Changing an antibody Fv against a PEGA domain-containing protein

The target was a PEGA domain-containing protein from Rhodospirillales.

Target sequence: MKTRTLSLLALLALAACTYPTTTVRTVDTRPQLAFANASPTAVLLVNGVSMGPVSSFDGKNRTLQLDRGTHKVEVQDGGRLVFSQSVYLGDDMTKTITLPN

Starting Fv, numbered sequentially along each chain: VH: EVQLLESGGGLVRPGGSLRLSCAASEFTFSDYAMVWVRQAPGKGLEWVSAIQDDSEYGYYADSVKSRFTISRDNSKNTLYLQMNSLRAEDTAVYYCARSLPGRLYTFDLWGRGTLVTVSS VL: QSVLTQPPSVSAAPGQKVAVSCSGSSSNIGVGLVSWYQQLPGTAPKLLIYDNNKRPSGIPDRFSGSKSGTSATLGITGLQTGDEADYYCGTYDGITVSAVFGGGTRLTVL

This is the structural model for those sequences.
């Protein structure tokens, strides 16, 4: 009897302590974009906006977070257009684009 | 002969607006990125804005960002520049130019230019 | 003022040669392809040199270009009076992600 009552109080306390829904609501589910094989001099543009050196979005140290949907992803290097595609990104995904040589 | 012809320049007061047009002929306009380059009287060349062949997004010099809008209509072979909130320092001849394929910042065809004068 | 530095003027006699310099930085000429434009008086610019050293169709081989480090040079040989013009270098700028030009060099053929 003593051990069963403590177990019920512990379960109620655990139920009260296990309401992390507010914590889950702060988790960002927006897609992440990363790049492989990036030249040190290449720059990234997304939807016409320069995002800086594409090599900084290597998927290890940093990813680029974007809204769900289709984005125009462009990479320029030395004034040459190295990559240009419309890319769909869904929630909870990390997409890695391998840039051509 | 391939050509670019600008129009829509003129005299405007500070704070006013103008819309420039550039008609392209005798080449496949939709295959090329297009640009606006300006030259103030007695001065050098200044890159203003560019738009890719698929016309999704314009690129702008910091000096004109938020005030100017580049666009294109590939069905009409026409490039546009909407210029708002014009200032005296926007006074220049505005050239329409075509980017060399694969070279975004090399311009192999230029129009004759159209003069925009911003003065009170 | 201009991002790329050019001498304001150069001159030489007909039949002679000149070089026009263009000085930039590691963020522009150092990473970009250099182009050169001729602007005859009262006219639009015309492309003379692209990809540092290549000529478009119709440009005679007495026009040449080179690039070394952060500098570029336009060479003109066999000068003609019709070569009197302003000459501009241009390239990509990796900081602004745009084109940048030199201030222009006026060539006089005396």
């Amino acid at each position: 009897m003593k051990t069963r009552t403590l177990s019920l109080l512990a379960l109620l306390a655990l139920a009260a302590c296990t309401y992390p829904t507010t914590t889950v609501r702060t988790v960002d589910t927006r897609p992440q974009l990363a790049f492989a094989n990036a030249s040190p001099t290449a720059v990234l543009l997304v939807n016409g906006v320069s995002m800086g050196p594409v090599s900084s979005f290597d998927g290890k140290n940093r990813t680029l977070q974007l809204d769900r949907g289709t984005h125009k992803v462009e990479v320029q290097d030395g004034g040459r257009l190295v990559f240009s595609q419309s890319v769909y990104l869904g929630d909870d995904m990390t997409k890695t684009i391998t840039l051509p040589n | 002969e391939v050509q670019l012809l600008e129009s829509g320049g003129g005299l405007v007061r500070p704070g006013g607006s103008l819309r420039l047009s550039c008609a392209a002929s005798e080449f496949t306009f939709s295959d090329y990125a297009m640009v606006w380059v300006r030259q103030a009287p007695g001065k050098g060349l200044e890159w203003v804005s560019a738009i890719q062949d698929d016309s999704e997004y314009g690129y702008y010099a910091d000096s004109v960002k938020s005030r100017f809008t580049i666009s294109r209509d590939n069905s009409k072979n026409t490039l546009y520049l909407q210029m708002n909130s014009l200032r005296a320092e926007d006074t220049a001849v505005y050239y329409c130019a075509r980017s060399l394929p694969g070279r975004l910042y090399t311009f192999d065809l230029w129009g004759r230019g159209t003069l925009v004068t911003v003065s009170s | 003022q201009s991002v790329l530095t050019q001498p304001p003027s150069v001159s030489a006699a007909p039949g002679q040669k000149v070089a026009v310099s263009c000085s930039g930085s590691s963020s522009n000429i150092g990473v970009g392809l250099v182009s050169w434009y001729q602007q005859l008086p009262g006219t639009a610019p015309k492309l003379l040199i692209y990809d540092n050293n290549k000529r478009p169709s119709g440009i005679p081989d007495r026009f040449s270009g080179s690039k070394s480090g952060t500098s570029a040079t336009l060479g003109i040989t066999g000068l003609q009076t019709g070569d009197e013009a302003d000459y501009y270098c241009g390239t990509y700028d990796g900081i602004t992600v745009s084109a940048v030009f030199g201030g222009g060099t006026r060539l006089t053929v005396l």

All structures and binding changes were computed, not measured.

1. The first mutant combined light-chain V31I and V97S. Val31 in CDR-L1 had rested on target Thr41, and Val97 in CDR-L3 on target Val43 and Leu45. In the prediction, it looked like a far worse binder than the starting design. No reliable pose emerged, but serine may have suited those two hydrophobic strand residues poorly.

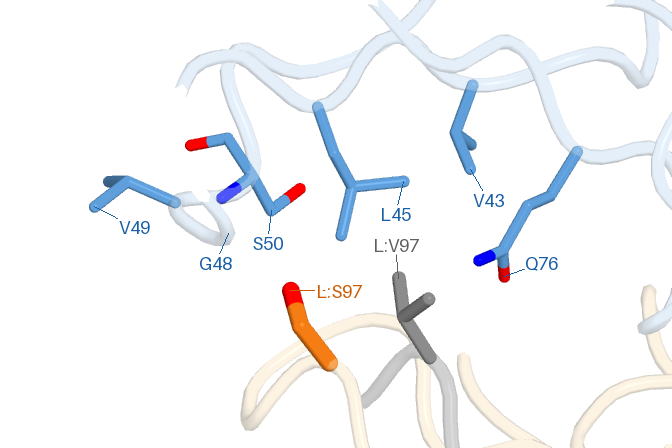
Light-chain V97S is shown near target Val43 and Leu45, with the old side chain gray, the new one orange and target residues blue. In every panel, a dashed line is a polar contact in that particular model; the discussion ignores those that don't recur across predictions.

2. Heavy-chain G58D and Y105F came next. Gly58 in CDR-H2 had grazed target Gly48, while Tyr105 in CDR-H3 had lain against target Gln76 and Gly79, hydrogen-bonding to the glutamine. Predicted engagement was severely impaired. The complex could not be modelled with confidence; removing the tyrosine hydroxyl or replacing the flexible glycine could have been responsible.

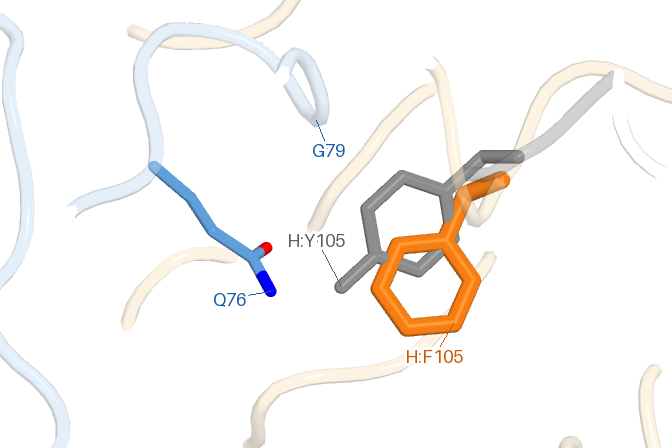
Heavy-chain Y105F is shown beside target Gln76 and Gly79.

3. Heavy-chain Y57R was paired with L104D. Tyr57 in CDR-H2 had covered target Asn47, Gly48 and Lys72. Leu104 in CDR-H3 had contacted target Gln76 and Leu81, with a backbone hydrogen bond to Gly79. The computed effect was a far looser hold. No dependable pose was found, but both changes put charge where uncharged side chains had packed, probably making burial costly.

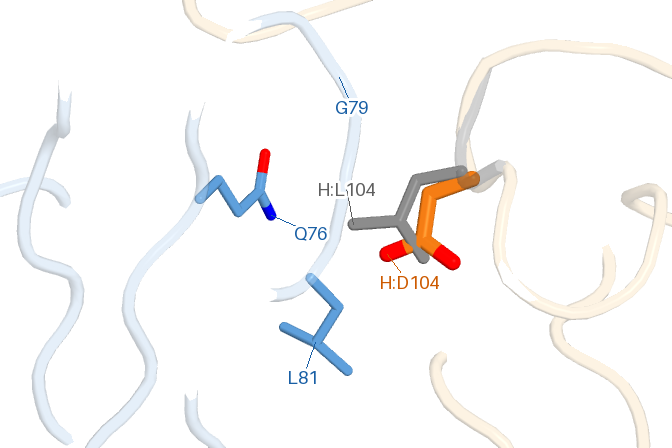
Heavy-chain L104D is overlaid on the earlier pose, near target Gln76, Gly79 and Leu81.

4. Heavy-chain G58E replaced the glycine near target Gly48, and light-chain L33F replaced a CDR-L1 leucine lying against target Arg80. With these changes, the modelled hold loosened. Heavy-chain Glu58 found no steady partner, light-chain Phe33 still met target Arg80, and light-chain Asp51 gained a salt bridge to that arginine. These contacts did not explain the decline, and the starting sequence remained the working design.

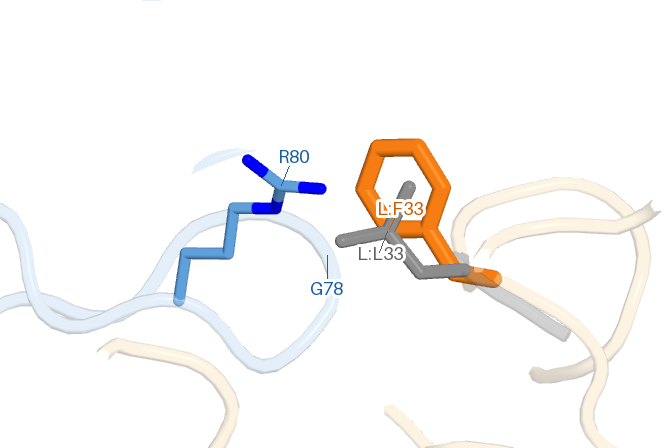
Light-chain L33F is shown with target Gly78 and Arg80.

5. Heavy-chain R103Y accompanied light-chain G94S. Arg103 in CDR-H3 had sat close to target Arg80, and Gly94 in CDR-L3 had brushed target Val43. The pair was a predicted upgrade to binding and entered the working design. Heavy-chain Tyr103 packed against and hydrogen-bonded to target Arg80, which also bonded to the backbone of heavy-chain Gly102. Light-chain Ser94 stayed peripheral. Relief of charge repulsion seemed the likeliest reason, although neither change was tried alone.

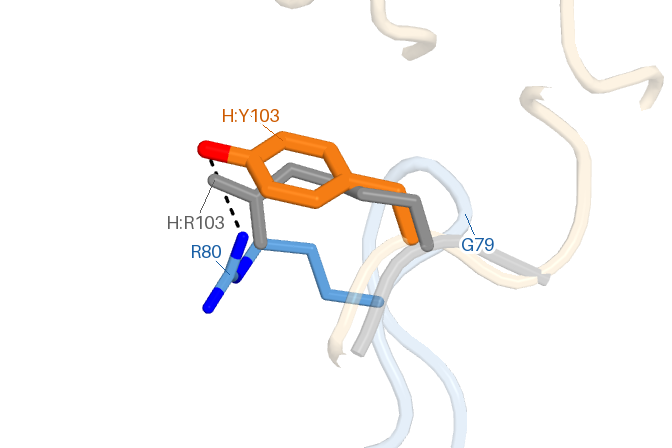
Heavy-chain R103Y is shown beside target Gly79 and Arg80.

6. Heavy-chain Y57K and L104K replaced the tyrosine on target Asn47, Gly48 and Lys72 and the leucine on target Gln76 and Leu81. As modelled, the mutant looked like a much worse binder than the working design. Its placement was uncertain. Lysine may have been repelled by target Lys72 at one site and poorly accommodated by target Leu81 at the other.

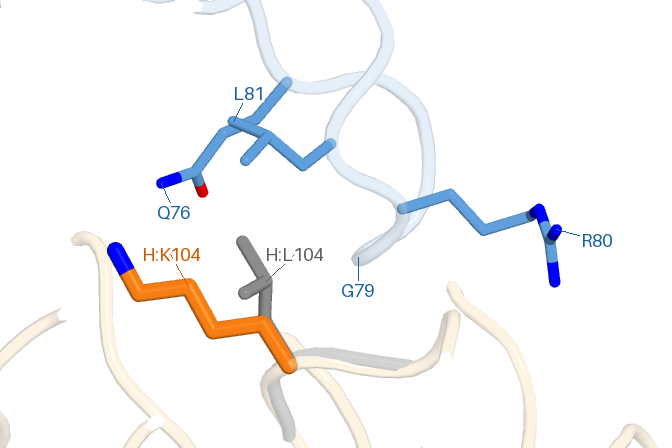
Heavy-chain L104K is overlaid on the earlier pose, near target Gln76, Arg80 and Leu81.

7. Heavy-chain D54E was combined with light-chain Y92W. Asp54 in CDR-H2 had formed a salt bridge with target Lys72, and Tyr92 in CDR-L3 had lain over target Gly78 and Gly79. Predicted engagement was greatly enhanced, and both changes were kept. Light-chain Trp92 retained those glycines, reached target Val43, Gln76 and Asp77, and hydrogen-bonded to Gln76. Heavy-chain Glu54 made no steady contact, heavy-chain Tyr57 left target Gly48, and heavy-chain Gly102 lost its hydrogen bond. The larger indole ring probably outweighed these losses.

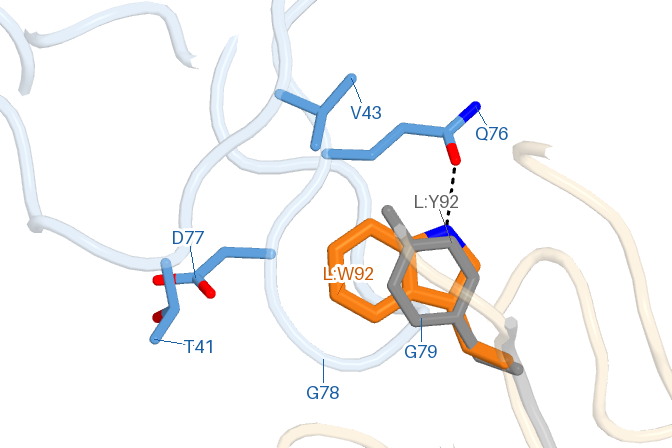
Light-chain Y92W is shown with target Val43 and Gln76 through Gly79.

8. Light-chain L33V and V97I followed. Leu33 had contacted target Arg80 and made a backbone hydrogen bond to Gly78, while Val97 had touched target Leu45. With this pair, the computed hold loosened. Light-chain Val33 kept only the backbone bond, and Ile97 shifted from target Leu45 to Val43. Either the shorter reach at one site or the added bulk at the other could have spoiled the fit.

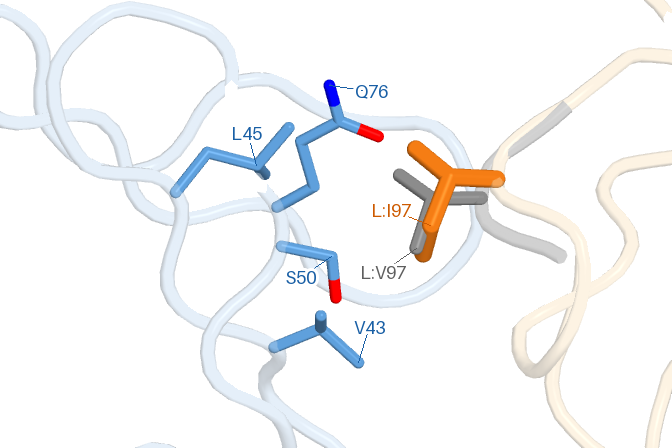
Light-chain V97I is shown near target Val43 and Leu45.

9. Heavy-chain L104N altered the leucine against target Gln76 and Leu81, and light-chain V97H the valine against target Leu45. Together they were a large predicted downgrade. No trustworthy pose resulted, but polar side chains were plausibly poor partners for the two target leucines.

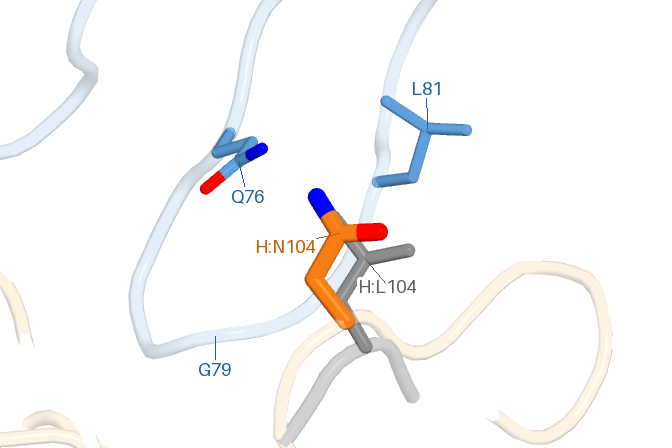
Heavy-chain L104N is shown with target Gln76, Gly79 and Leu81.

10. Light-chain W92Y was joined by S94D. Trp92 had spanned target Val43 and Gln76 through Gly79, whereas Ser94 had only skimmed Val43. The mutant looked, by computation, like a far worse binder than the working design. It could not be placed reliably. The smaller ring, a charge near hydrophobic target Val43, or both may have contributed.

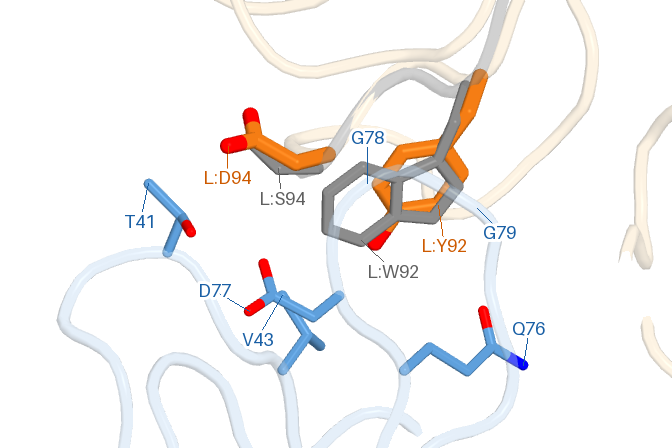
Light-chain W92Y and S94D are shown near target Val43 and Gln76 through Gly79.

11. Heavy-chain Y59W came with light-chain P56A. Tyr59 in CDR-H2 had rested on target Leu45 and hydrogen-bonded to Glu74; Pro56 in CDR-L2 had made no steady contact. Engagement was predicted to be enhanced, and both changes joined the working design. Heavy-chain Trp59 stayed on target Leu45 without the hydrogen bond, while heavy-chain Gln52 gained packing against target Glu74. Improved packing may have compensated, though an indirect effect of P56A remained possible.

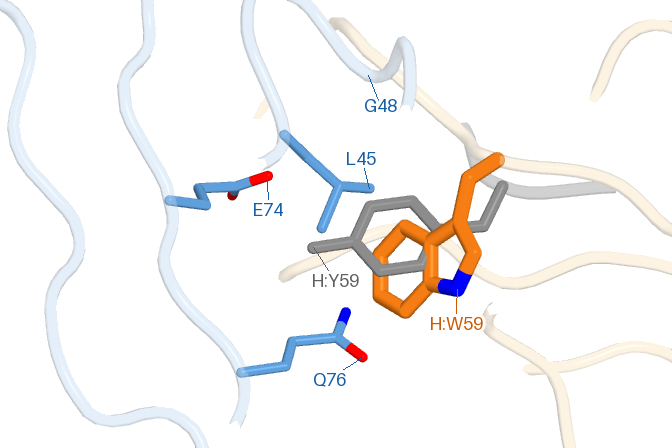
Heavy-chain Y59W is shown beside target Leu45 and Glu74.

12. Heavy-chain Y57T replaced the ring on target Asn47 and Lys72, and light-chain G32K replaced a CDR-L1 glycine grazing target Gly78. The expected effect was a much looser hold. With no convincing pose, lost aromatic packing could not be distinguished from crowding by the new lysine.

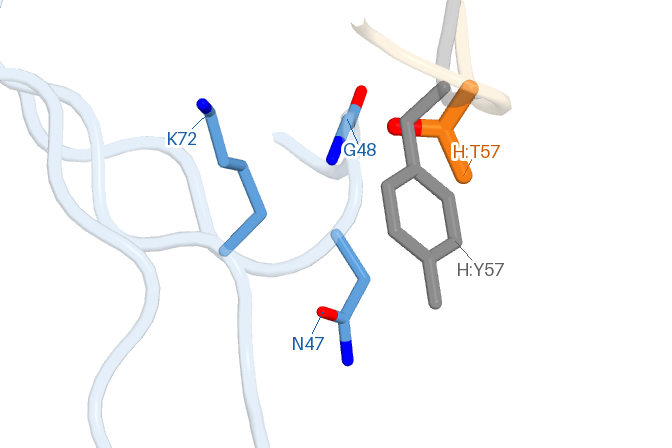
Heavy-chain Y57T is overlaid on the earlier pose, near target Asn47, Gly48 and Lys72.

13. Heavy-chain Q52R was paired with light-chain W92Y. Gln52 in CDR-H2 had contacted target Glu74 and Leu81, hydrogen-bonding to the former; Trp92 had covered target Val43 and Gln76 through Gly79. With these changes, the predicted hold loosened sharply. Heavy-chain Arg52 gained a salt bridge to target Glu74 and a hydrogen bond to Ser84, but approached the like-charged Lys72. Light-chain Tyr92 reached only target Gly78 and Gly79, and light-chain Leu33 lost its backbone bond. Repulsion and reduced coverage probably outweighed the gains.

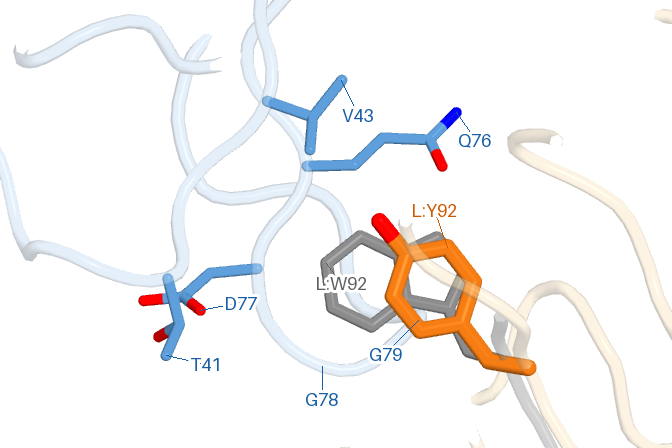
Light-chain W92Y is shown with target Val43 and Gln76 through Gly79.

14. Heavy-chain G58A and light-chain L33A changed the glycine near target Gly48 and the leucine on target Arg80. They amounted to a major downgrade in computed binding. Light-chain Ala33 kept its backbone bond but lost the arginine. Heavy-chain Ala58 remained marginal, and Gln52 lost its packing on target Glu74 and Leu81. Alanine was probably too short at the light-chain site and may have disturbed CDR-H2 at the other.

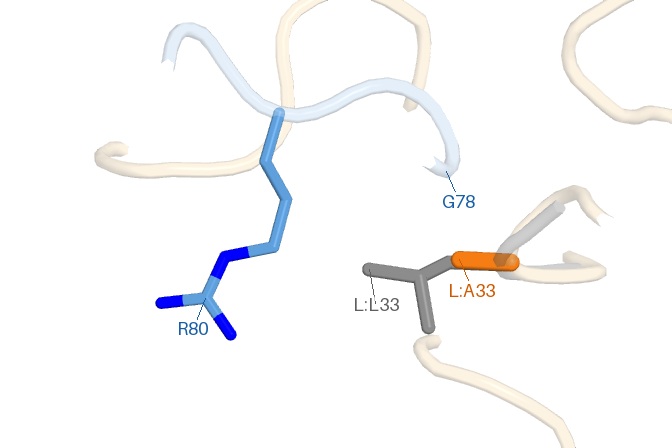
Light-chain L33A is shown beside target Gly78 and Arg80.

15. Heavy-chain Q52Y and L104W enlarged the glutamine on target Glu74 and Leu81 and the leucine on target Gln76 and Leu81. The modelled mutant looked like a far worse binder than the working design. Heavy-chain Tyr52 hydrogen-bonded to target Glu74 and Gln76 but left Leu81, while heavy-chain Trp104 no longer packed against target Gln76. The two rings may have been too bulky for this shared patch.

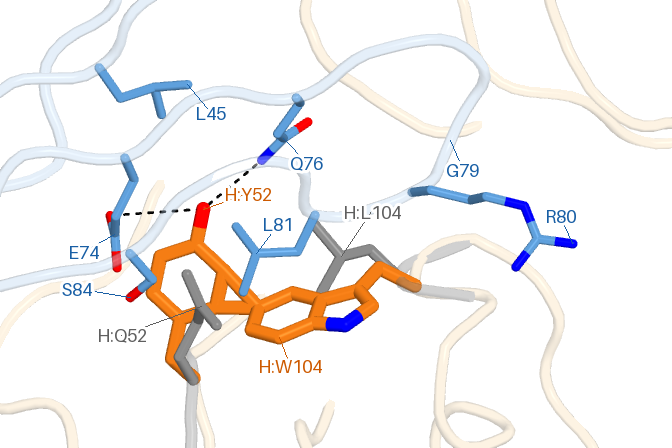
Heavy-chain Q52Y and L104W are shown near target Glu74, Gln76 and Leu81.

16. Heavy-chain S55W accompanied Y105L. Ser55 in CDR-H2 had brushed target Lys72 and Glu74, and Tyr105 had engaged target Gln76 and Gly79. Predicted engagement was greatly impaired. Heavy-chain Trp55 found no steady partner, Leu105 merely grazed target Gly79, and Gln52 lost target Glu74. Heavy-chain Glu56 gained a salt bridge to target Lys72, and heavy-chain Leu104 reached target Arg80, but these gains apparently could not replace the lost hydrogen bonds and packing.

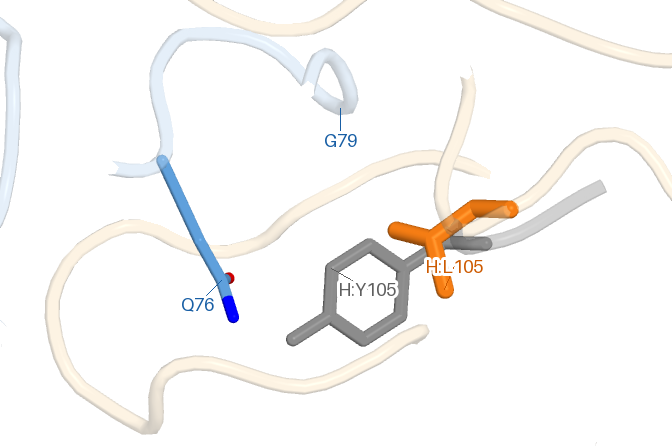
Heavy-chain Y105L is shown with target Gln76 and Gly79.

The best design was mutant 11, predicted to bind far better than the start, with a confidently modelled interface. It carried heavy-chain D54E, Y59W and R103Y and light-chain P56A, Y92W and G94S.

Final sequence: VH: EVQLLESGGGLVRPGGSLRLSCAASEFTFSDYAMVWVRQAPGKGLEWVSAIQDESEYGWYADSVKSRFTISRDNSKNTLYLQMNSLRAEDTAVYYCARSLPGYLYTFDLWGRGTLVTVSS VL: QSVLTQPPSVSAAPGQKVAVSCSGSSSNIGVGLVSWYQQLPGTAPKLLIYDNNKRASGIPDRFSGSKSGTSATLGITGLQTGDEADYYCGTWDSITVSAVFGGGTRLTVL

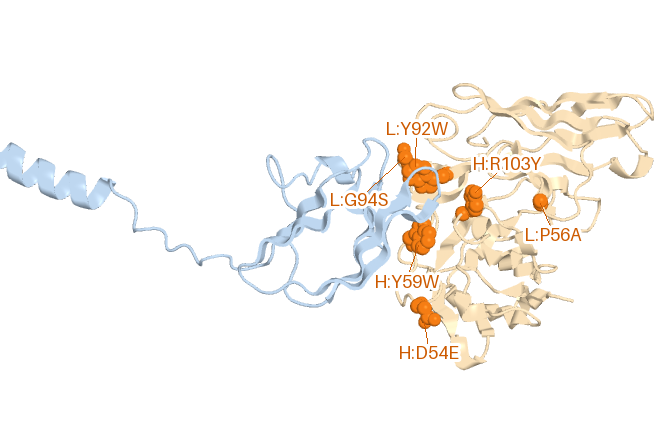
The final complex is shown with the target pale blue, the binder pale orange and the changed side chains as orange spheres.

Because changes came in pairs, preferences at single positions remained inferences. The predictions favored broad aromatic contacts: light-chain Trp92 across target Val43 and Gln76 through Gly79, heavy-chain Trp59 on target Leu45, and heavy-chain tyrosines at 57, 103 and 105 against target Lys72, Arg80 and Gln76, respectively. Among these rings they favored closely sized aliphatic residues, with heavy-chain Leu104 on target Leu81 and light-chain Leu33 and Val97 on target Arg80 and Leu45. They also favored keeping heavy-chain Gly58, and Gln52 as a neutral hydrogen-bond partner for target Glu74. They disfavored positive charge near target Lys72 or Arg80, polar replacements at hydrophobic contacts, and new salt bridges gained at the expense of packing.